The target, a bacterial DUF1330 domain-containing protein: MTAYMITYLDVTDQEAFDAYRKAAIPSLEPYRVSSLVVDGRFEVLEGMVRPKSIVILEFESMEHAKQWYESSEYAPAIPMRQQAAESSVILVEGVSDTA

The starting binder, a 126-residue nanobody: EVQLVESGGGLVQPGGSLRLSCAASGRVDSRYATAWFRQAPGQEREFVAGITVGGDRTLYADSVRGRFTNSRDNSKNTLYLQMNSLRAEDTAVYYCAADLLLFESGIYESDLWHYWGQGTLVTVSS

Predicted complex (target, then binder):
Amino acid sequence: MTAYMITYLDVTDQEAFDAYRKAAIPSLEPYRVSSLVVDGRFEVLEGMVRPKSIVILEFESMEHAKQWYESSEYAPAIPMRQQAAESSVILVEGVSDTA
Amino acid sequence: EVQLVESGGGLVQPGGSLRLSCAASGRVDSRYATAWFRQAPGQEREFVAGITVGGDRTLYADSVRGRFTNSRDNSKNTLYLQMNSLRAEDTAVYYCAADLLLFESGIYESDLWHYWGQGTLVTVSS
Repeated sequence: MTAYMITYLDVTDQEAFDAYRKAAIPSLEPYRVSSLVVDGRFEVLEGMVRPKSIVILEFESMEHAKQWYESSEYAPAIPMRQQAAESSVILVEGVSDTA
Repeated sequence: EVQLVESGGGLVQPGGSLRLSCAASGRVDSRYATAWFRQAPGQEREFVAGITVGGDRTLYADSVRGRFTNSRDNSKNTLYLQMNSLRAEDTAVYYCAADLLLFESGIYESDLWHYWGQGTLVTVSS
């Protein structure tokens, strides 16, 4: 089942965030990742969540997304992201597409 | 692995036209942001034209707007830059670039792009 990684970001240090991105992008290459939203325009229709940016990545599965997140290639970038931005990262499983 | 290979450069007279191609391989799809940059001798790479992540918006440098058309053929996984009304100042090595996670605000900054081709030379001279 397809999985979605939803990241809410508030970038507080742009140079550090750019360094994070440069470290993170190669870590994604072994995985079949698609960008669905990258800092797309959004409107808060209700509720208290007020991110500055939203990124949504599509992975083949929850397992592949967790493998990437925990990988030796990506894991060192996590503290870089956390120093560069306030972030919340949520992994959610999509509906079945066994058609 | 992502690879980008530019072609179509050459010598052309002022006022002429040229079409550059960038063949992409690996997982570059319509979701990747893509761009053309160029670099004249002794200058930094400069943004020419780009397509944002998701393919929704095409952006042009002011110096080429109305003369160049940037496009993508997803069935061939190939990016094109149609250059019309060429001028001497368009002489440069043209580079194709791609990136999965680039915010639109960074599209103009060459050092923020992750994947690059090797370039193709365009010379505009009489």

The site spanned a helical stretch of the target, from Phe17 to Glu29, and neighbouring strands carrying Ser35, Val38 and Val55. It offered hydrophobic surface bordered by charged residues, which the nanobody met mostly with its CDR3 loop. Numbering runs sequentially along each chain, rather than by an antibody scheme.

All structures and effects described here are computed predictions, unverified by experiment.

## Mutant 1: positions 31 and 108

With arginine 31 changed to histidine and tyrosine 108 to glycine, predicted binding stayed about the same. In CDR1, Arg31 had only grazed the target, whereas histidine rested against target Ser34 and Ser35 and hydrogen-bonded to the latter's backbone. That closer fit brought no clear gain, and position 108 made no lasting contact either way. The starting design remained the running best.

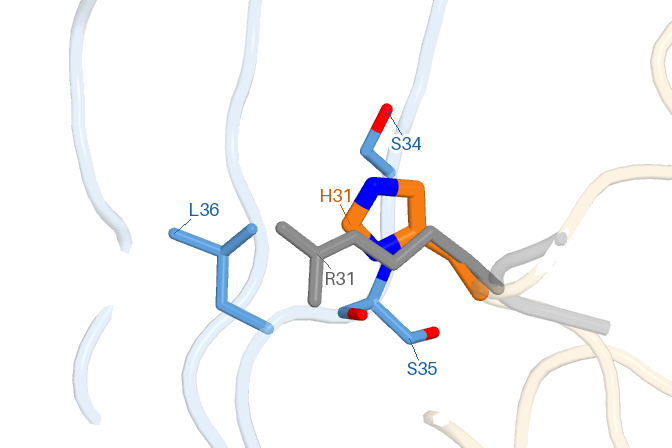
Arginine 31 to histidine beside target Ser34, Ser35 and Leu36, with the old side chain gray, the new one orange and target residues blue. Throughout, dashed lines are the polar contacts of just the one model drawn; only those that persist from model to model count as bonds in the text.

## Mutant 2: positions 100, 101, 103 and 115

Predicted binding after leucine 100 to valine, leucine 101 to aspartate, phenylalanine 103 to histidine and tyrosine 115 to lysine was far worse than that of the running best. The mutant could not be placed reliably. Leu101 had covered target Ile25 and Leu57, while Phe103 sat among target Phe17, Val38 and Val55, so polar replacements plausibly suited these greasy surfaces poorly.

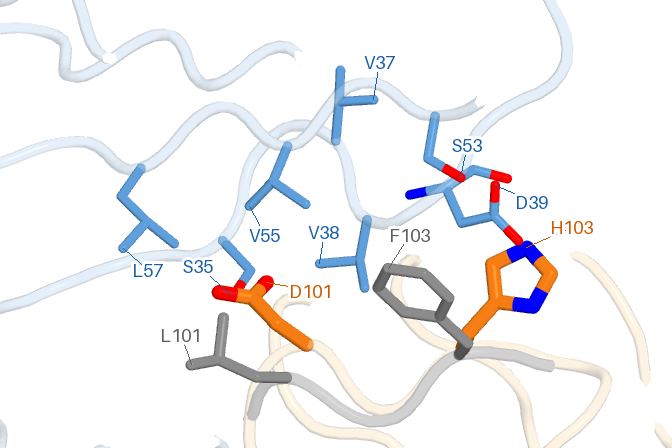
Leucine 101 to aspartate and phenylalanine 103 to histidine, overlaid on the earlier pose near target Val38, Val55 and Leu57.

## Mutant 3: positions 102 and 112

Swapped into the running best, leucine 102 to valine and leucine 112 to valine impaired modelled binding. Both shorter side chains kept their predecessors' contacts. Nearby, binder Leu101 lost target Leu57 and binder Phe103 gained target Leu9, shifts that did not clearly explain the decline.

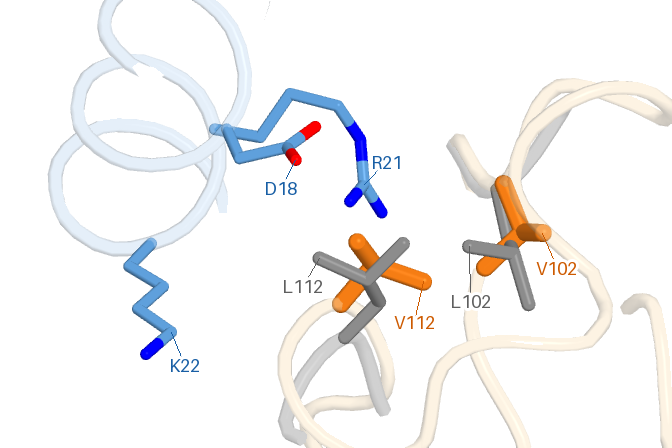
Leucines 102 and 112 to valine, with target Asp18, Arg21 and Lys22.

## Mutant 4: positions 27, 31, 99 and 111

Applied together, arginine 27 to lysine, arginine 31 to tyrosine, aspartate 99 to glycine and aspartate 111 to glutamate were predicted to be highly detrimental. No dependable binding arrangement emerged. Glycine could not replace the salt bridge from Asp99 to target Arg21, a plausible cause, though the other substitutions may have contributed.

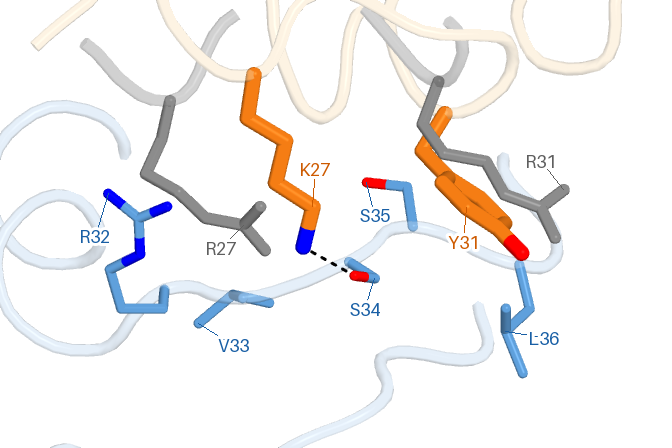
Arginine 31 to tyrosine and arginine 27 to lysine, beside target Arg32 through Leu36.

## Mutant 5: positions 58 and 100

Threonine 58 to isoleucine with leucine 100 to proline seemed to help predicted binding greatly. Leu100 had leaned on target Val33 and Ser35. Proline instead lay against Ile25 and Leu28 on the target's helix, keeping the backbone hydrogen bond to Ser35. Its nonpolar ring may have suited that patch while stiffening CDR3. Position 58 had no steady contact, making proline the likelier contributor. Both substitutions entered the running best.

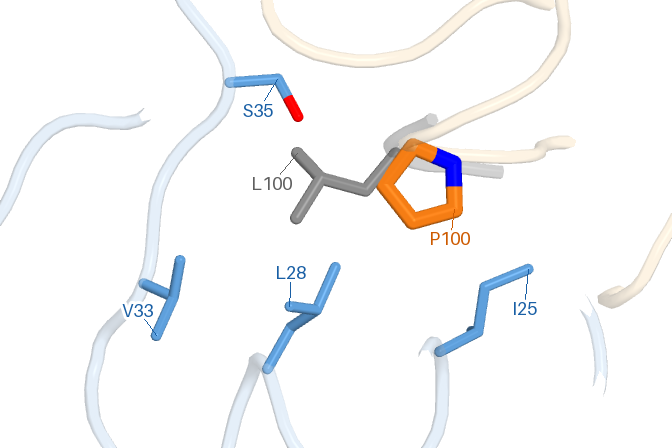
Leucine 100 to proline among target Ile25, Leu28, Val33 and Ser35.

## Mutant 6: positions 103 and 104

With phenylalanine 103 changed to isoleucine and glutamate 104 to leucine, binding was expected to be badly compromised. Isoleucine still touched target Phe17 and Asp39 but no longer reached Val38, Ser53 or Val55, suggesting that it underfilled the space occupied by the aromatic ring. A new backbone hydrogen bond from Leu104 to target Asp39 did not rescue the mutant.

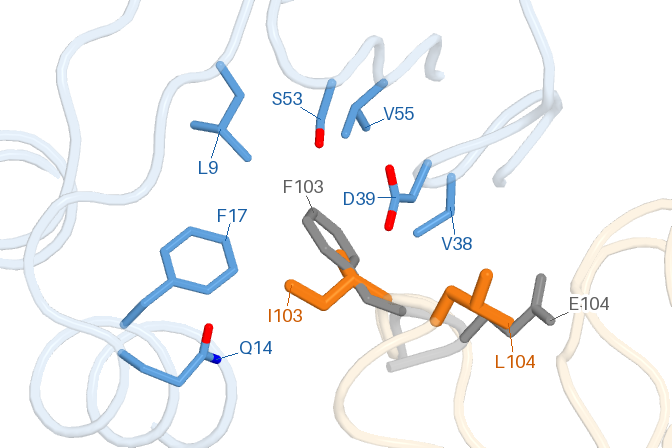
Phenylalanine 103 to isoleucine and glutamate 104 to leucine, with target Phe17, Val38, Asp39, Ser53 and Val55.

## Mutant 7: positions 31, 110 and 114

Computed binding after arginine 31 to histidine, serine 110 to alanine and histidine 114 to tyrosine was better than that of the running best. The larger ring of Tyr114 kept target Ile25 and Pro26 and also reached Lys22. Arg31 had by now formed a salt bridge with target Glu58, which histidine traded for a hydrogen bond to the backbone of target Ser35. Position 110 stayed out of contact.

His31 had brought no clear gain in mutant 1, hinting at a role for Tyr114 without isolating it. All three substitutions were carried forward.

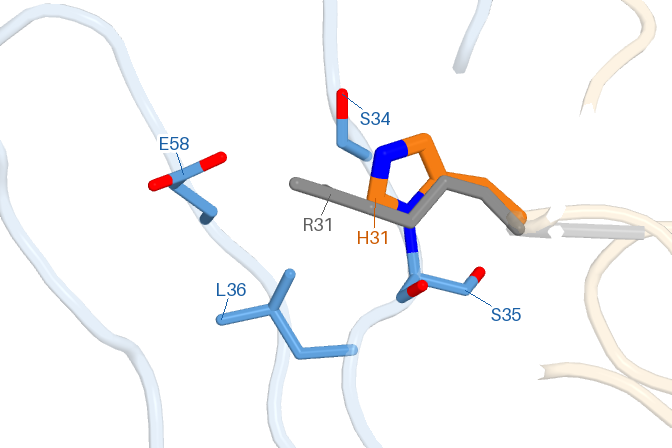
Arginine 31 to histidine, with target Ser34, Ser35, Leu36 and Glu58.

## Mutant 8: positions 53, 100 and 114

Introduced into the running best, valine 53 to asparagine, proline 100 to methionine and tyrosine 114 to leucine sharply impaired predicted binding. Met100 kept target Leu28 but lost Ile25, while Asn53 set a polar amide against hydrophobic target Val38. Leu114 retained the tyrosine's partners. Losing proline's rigidity and valine's nonpolar surface may both have mattered.

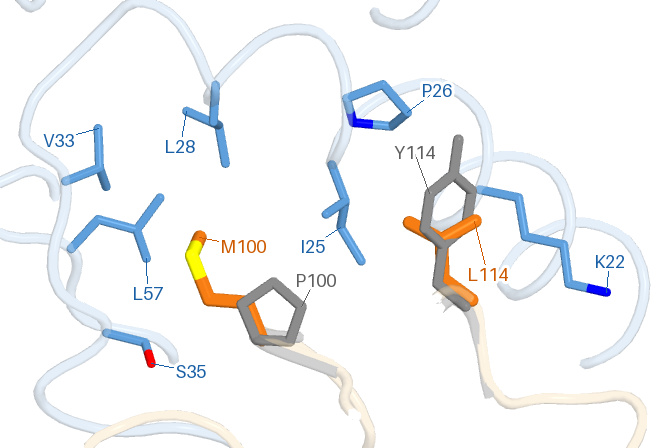
Proline 100 to methionine and tyrosine 114 to leucine, near target Lys22, Ile25, Pro26 and Leu28.

## Mutant 9: positions 99, 112 and 115

Applied to this binder, aspartate 99 to threonine, leucine 112 to arginine and tyrosine 115 to leucine were predicted to be very damaging. Thr99 reduced the salt bridge with target Arg21 to a hydrogen bond, and Leu115 let go of target Ile25. Binder Pro100 also lost its backbone bond to target Ser35. Arg112 gained a salt bridge with target Asp18, apparently too little compensation.

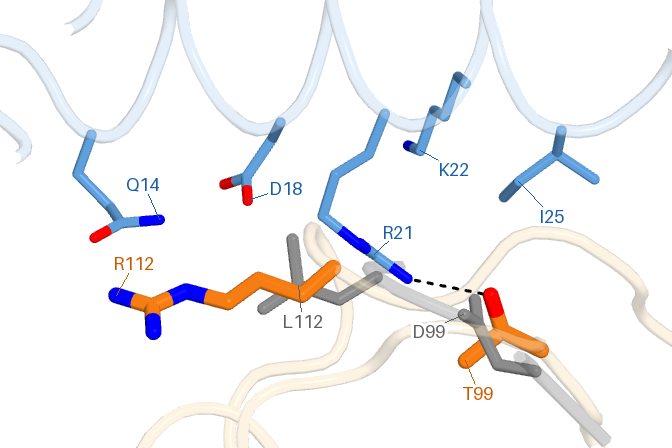
Leucine 112 to arginine and aspartate 99 to threonine, with target Gln14, Asp18 and Arg21.

## Mutant 10: positions 27, 99 and 101

Arginine 27 to leucine, aspartate 99 to asparagine and leucine 101 to valine appeared to hurt modelled binding severely. Asparagine resembles aspartate in shape but lacks its charge, and the salt bridge to target Arg21 disappeared. Leu27 gave up arginine's contacts with target Glu29 and Ser34. Val101 still met target Ile25 and Leu28, although binder Pro100 lost both.

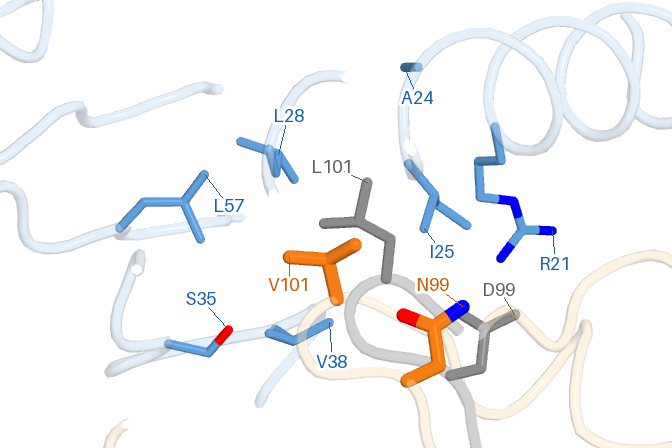
Leucine 101 to valine and aspartate 99 to asparagine, near target Arg21, Ile25 and Leu28.

## Mutant 11: positions 26, 32, 100 and 114

With glycine 26 changed to valine, tyrosine 32 to arginine, proline 100 to valine and tyrosine 114 to arginine, predicted binding was heavily compromised. Val100 kept the backbone bond to target Ser35 but left Ile25 and Leu28, again suggesting that proline's packing mattered. Arg114 exchanged contact with target Lys22 for a salt bridge to Glu29. Positions 26 and 32 lost their faint touch on that glutamate.

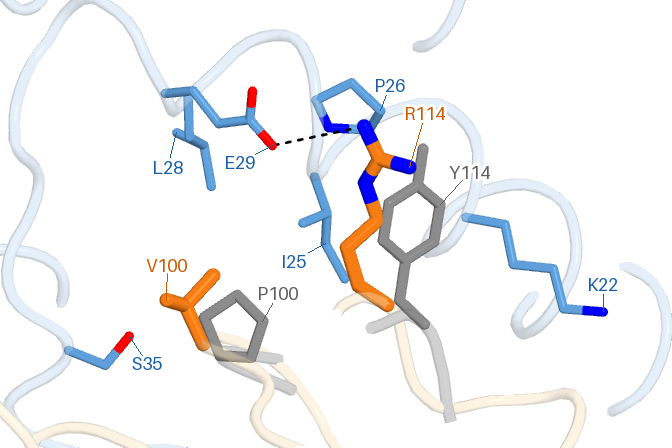
Proline 100 to valine and tyrosine 114 to arginine, with target Ile25, Leu28, Glu29 and Ser35.

## Mutant 12: positions 32 and 99

Expected binding after tyrosine 32 to methionine and aspartate 99 to glutamate was worse than that of the running best. Glu99 preserved the salt bridge to target Arg21 and added contact with Ile25. However, Met32 lost a light touch on target Glu29, and binder Arg27 and Tyr114 shed some packing. Either the longer acid or the missing ring may have disturbed the loops.

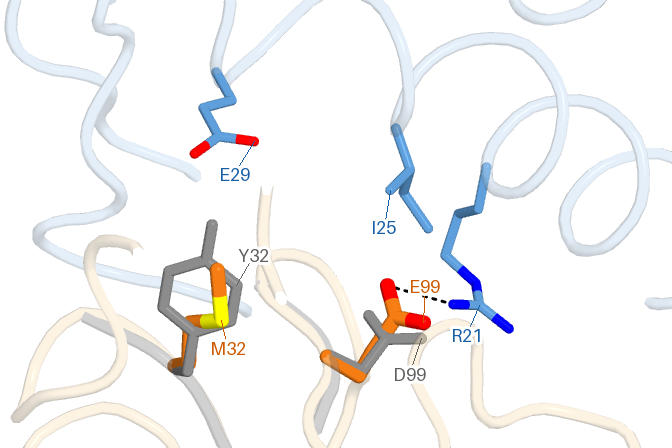
Aspartate 99 to glutamate and tyrosine 32 to methionine, with target Arg21, Ile25 and Glu29.

## Mutant 13: positions 26, 53 and 114

Swapped into the running best, glycine 26 to asparagine, valine 53 to glutamate and tyrosine 114 to leucine greatly weakened computed binding. Leu114 this time held only target Ile25, losing Lys22 and Pro26. Glu53 hydrogen-bonded to target Ser35 but put a charge against Val38, probably at the cost of shedding water. Asn26 made no stable contact, and its neighbour Arg27 lost its hold on target Glu29, Arg32 and Ser34.

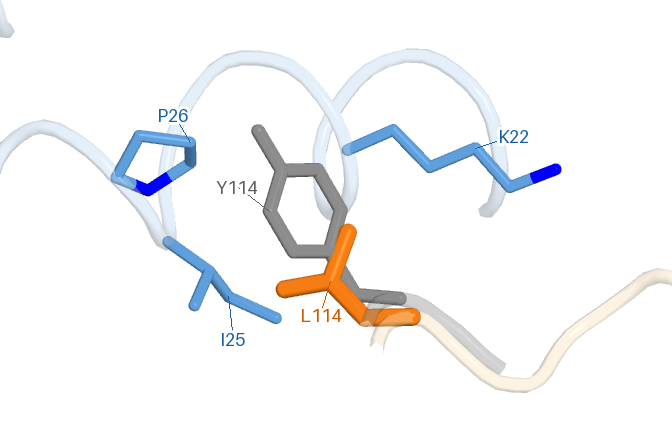
Tyrosine 114 to leucine beside target Lys22, Ile25 and Pro26.

## Mutant 14: positions 53, 108 and 112

Applied together, valine 53 to isoleucine, tyrosine 108 to arginine and leucine 112 to glutamine were predicted to be roughly neutral. Ile53 maintained hydrophobic contact with target Val38, and position 108 remained unengaged. Gln112 replaced packing against target Asp18 with a hydrogen bond, a reasonable match for an acidic partner, and kept the backbone bond to target Arg21. None was carried forward.

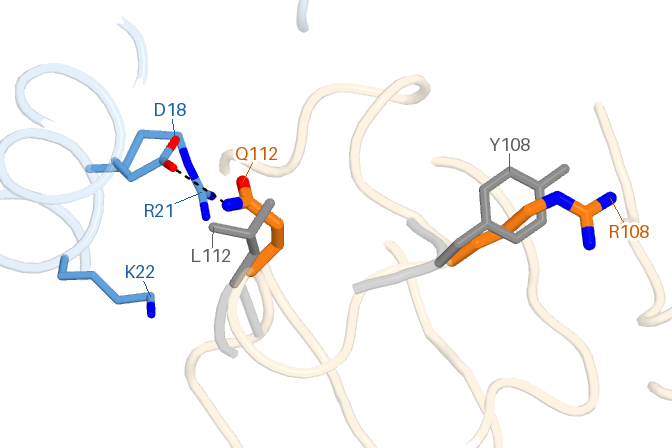
Leucine 112 to glutamine and tyrosine 108 to arginine, with target Asp18, Arg21 and Lys22.

## Mutant 15: positions 102 and 115

Leucine 102 to aspartate with tyrosine 115 to leucine looked very harmful to predicted binding. Position 102 only brushed target Arg21 and Val38 before and after, so the new charge earned no salt bridge. Leu115 again failed to hold target Ile25, and binder Arg27 lost contacts too. Tyrosine's longer reach may have helped seat this edge of the interface.

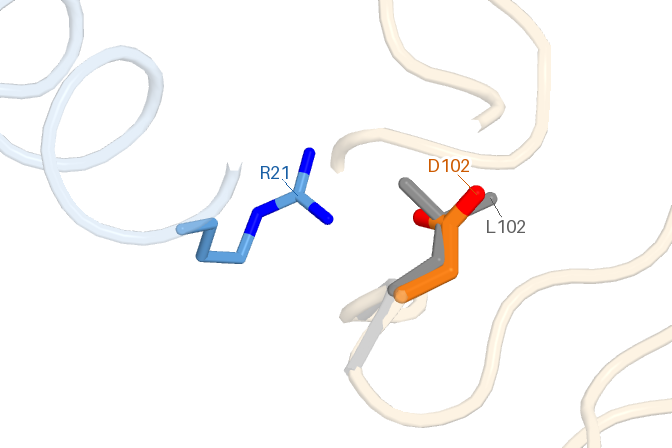
Leucine 102 to aspartate beside target Arg21.

## Mutant 16: positions 32, 99 and 102

With tyrosine 32 changed to isoleucine, aspartate 99 to asparagine and leucine 102 to isoleucine, binding was expected to suffer greatly. Ile102 remained marginal, while Ile32 and binder Arg27 lost touch with target Glu29. As in mutant 10, uncharged Asn99 forfeited the salt bridge to target Arg21, a likely part of the decline.

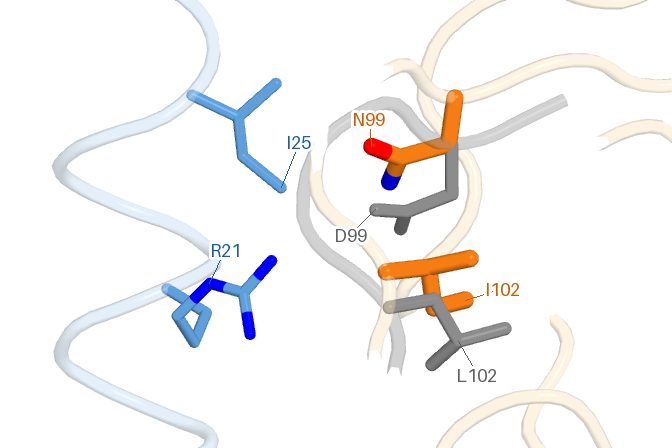
Aspartate 99 to asparagine and leucine 102 to isoleucine, with target Arg21 and Ile25.

## Mutant 17: positions 58, 108 and 112

Modelled binding after isoleucine 58 to threonine, tyrosine 108 to glycine and leucine 112 to glutamine was on par with that of the running best, which was retained. Gln112 hydrogen-bonded to target Asp18 and Arg21, while the other two positions stayed clear of the target. Restoring Thr58 without evident cost supported proline as the main source of the gain in mutant 5.

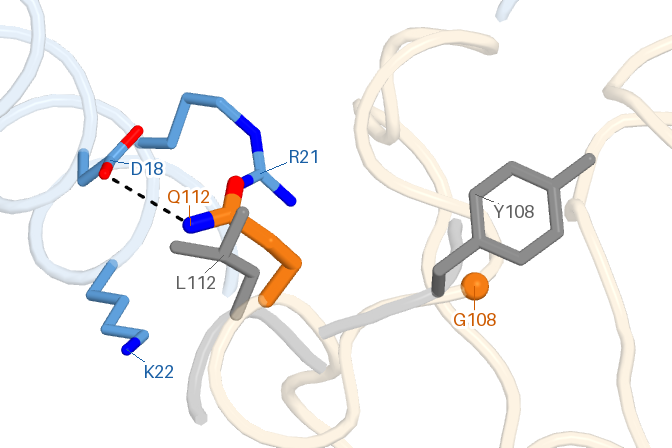
Leucine 112 to glutamine and tyrosine 108 to glycine, with target Asp18, Arg21 and Lys22.

## Mutant 18: positions 103, 114 and 115

Placed in the running best, phenylalanine 103 to leucine, tyrosine 114 to leucine and tyrosine 115 to histidine severely impaired predicted binding. The mutant's position on the target became uncertain. Phe103 had filled the space between target Phe17 and the strands, and both tyrosines had lain against target Ile25. Shrinking all three probably removed too much packing.

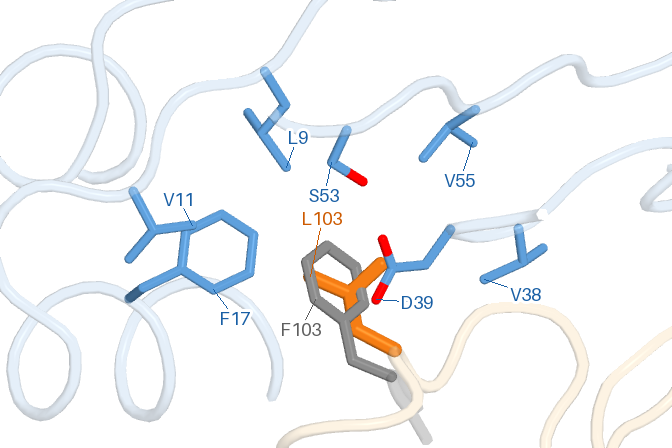
Phenylalanine 103 to leucine among target Phe17, Val38, Asp39, Ser53 and Val55.

## Mutant 19: positions 28, 29, 30 and 56

Applied to this binder, valine 28 to proline, aspartate 29 to leucine, serine 30 to arginine and aspartate 56 to glycine were predicted to be beneficial, and all were kept. None of these CDR1 and CDR2 positions steadily touched the target before or after. Binder Glu1 gained a backbone hydrogen bond to target Glu29, while binder His31 and Tyr114 lost some packing. The contacts did not explain the gain, though altered loop shape or overall charge might have contributed.

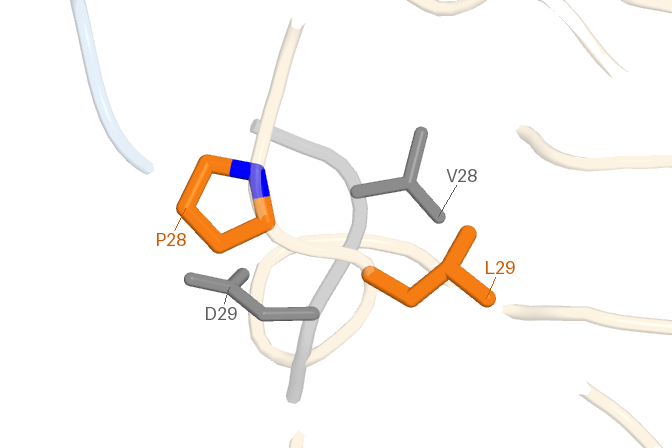
Valine 28 to proline and aspartate 29 to leucine, with the old binder overlaid on the new pose and no target residue near enough to draw.

## What the target wants from a binder

Mutant 19 was the best design overall, with a confidently modelled interface and far better predicted binding than the start.

Its sequence: EVQLVESGGGLVQPGGSLRLSCAASGRPLRHYATAWFRQAPGQEREFVAGITVGGGRILYADSVRGRFTNSRDNSKNTLYLQMNSLRAEDTAVYYCAADPLLFESGIYEADLWYYWGQGTLVTVSS

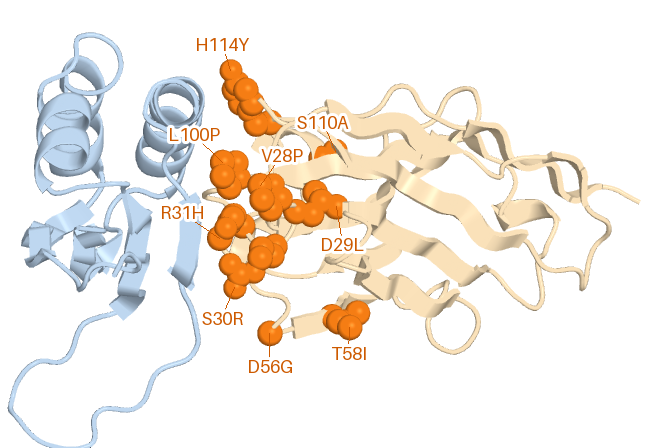
The final complex, with the target pale blue, the binder pale orange and side chains that differ from the start as orange spheres.

The predictions favored an interface carried by CDR3. They preferred aspartate at 99 to pair with target Arg21, proline at 100 and leucine at 101 against target Ile25 and Leu28, and phenylalanine at 103 among target Phe17, Val38 and Val55. Tyrosines at 114 and 115 covered the target's helix around Ile25.

Around that core, they favored valine or isoleucine at 53 against target Val38, and arginine at 27, which ended up salt-bridged to target Glu29. Position 108 tolerated very different side chains and 112 accepted glutamine, while loop positions outside the interface also offered room for improvement.

The predictions argued against neutralizing Asp99, replacing Pro100, shrinking the aromatic residues at 103, 114 and 115, or putting polar groups on hydrophobic patches. New salt bridges at the rim did not rescue mutants that had lost core contacts. Because every mutant combined substitutions, these preferences for individual positions remain inferences.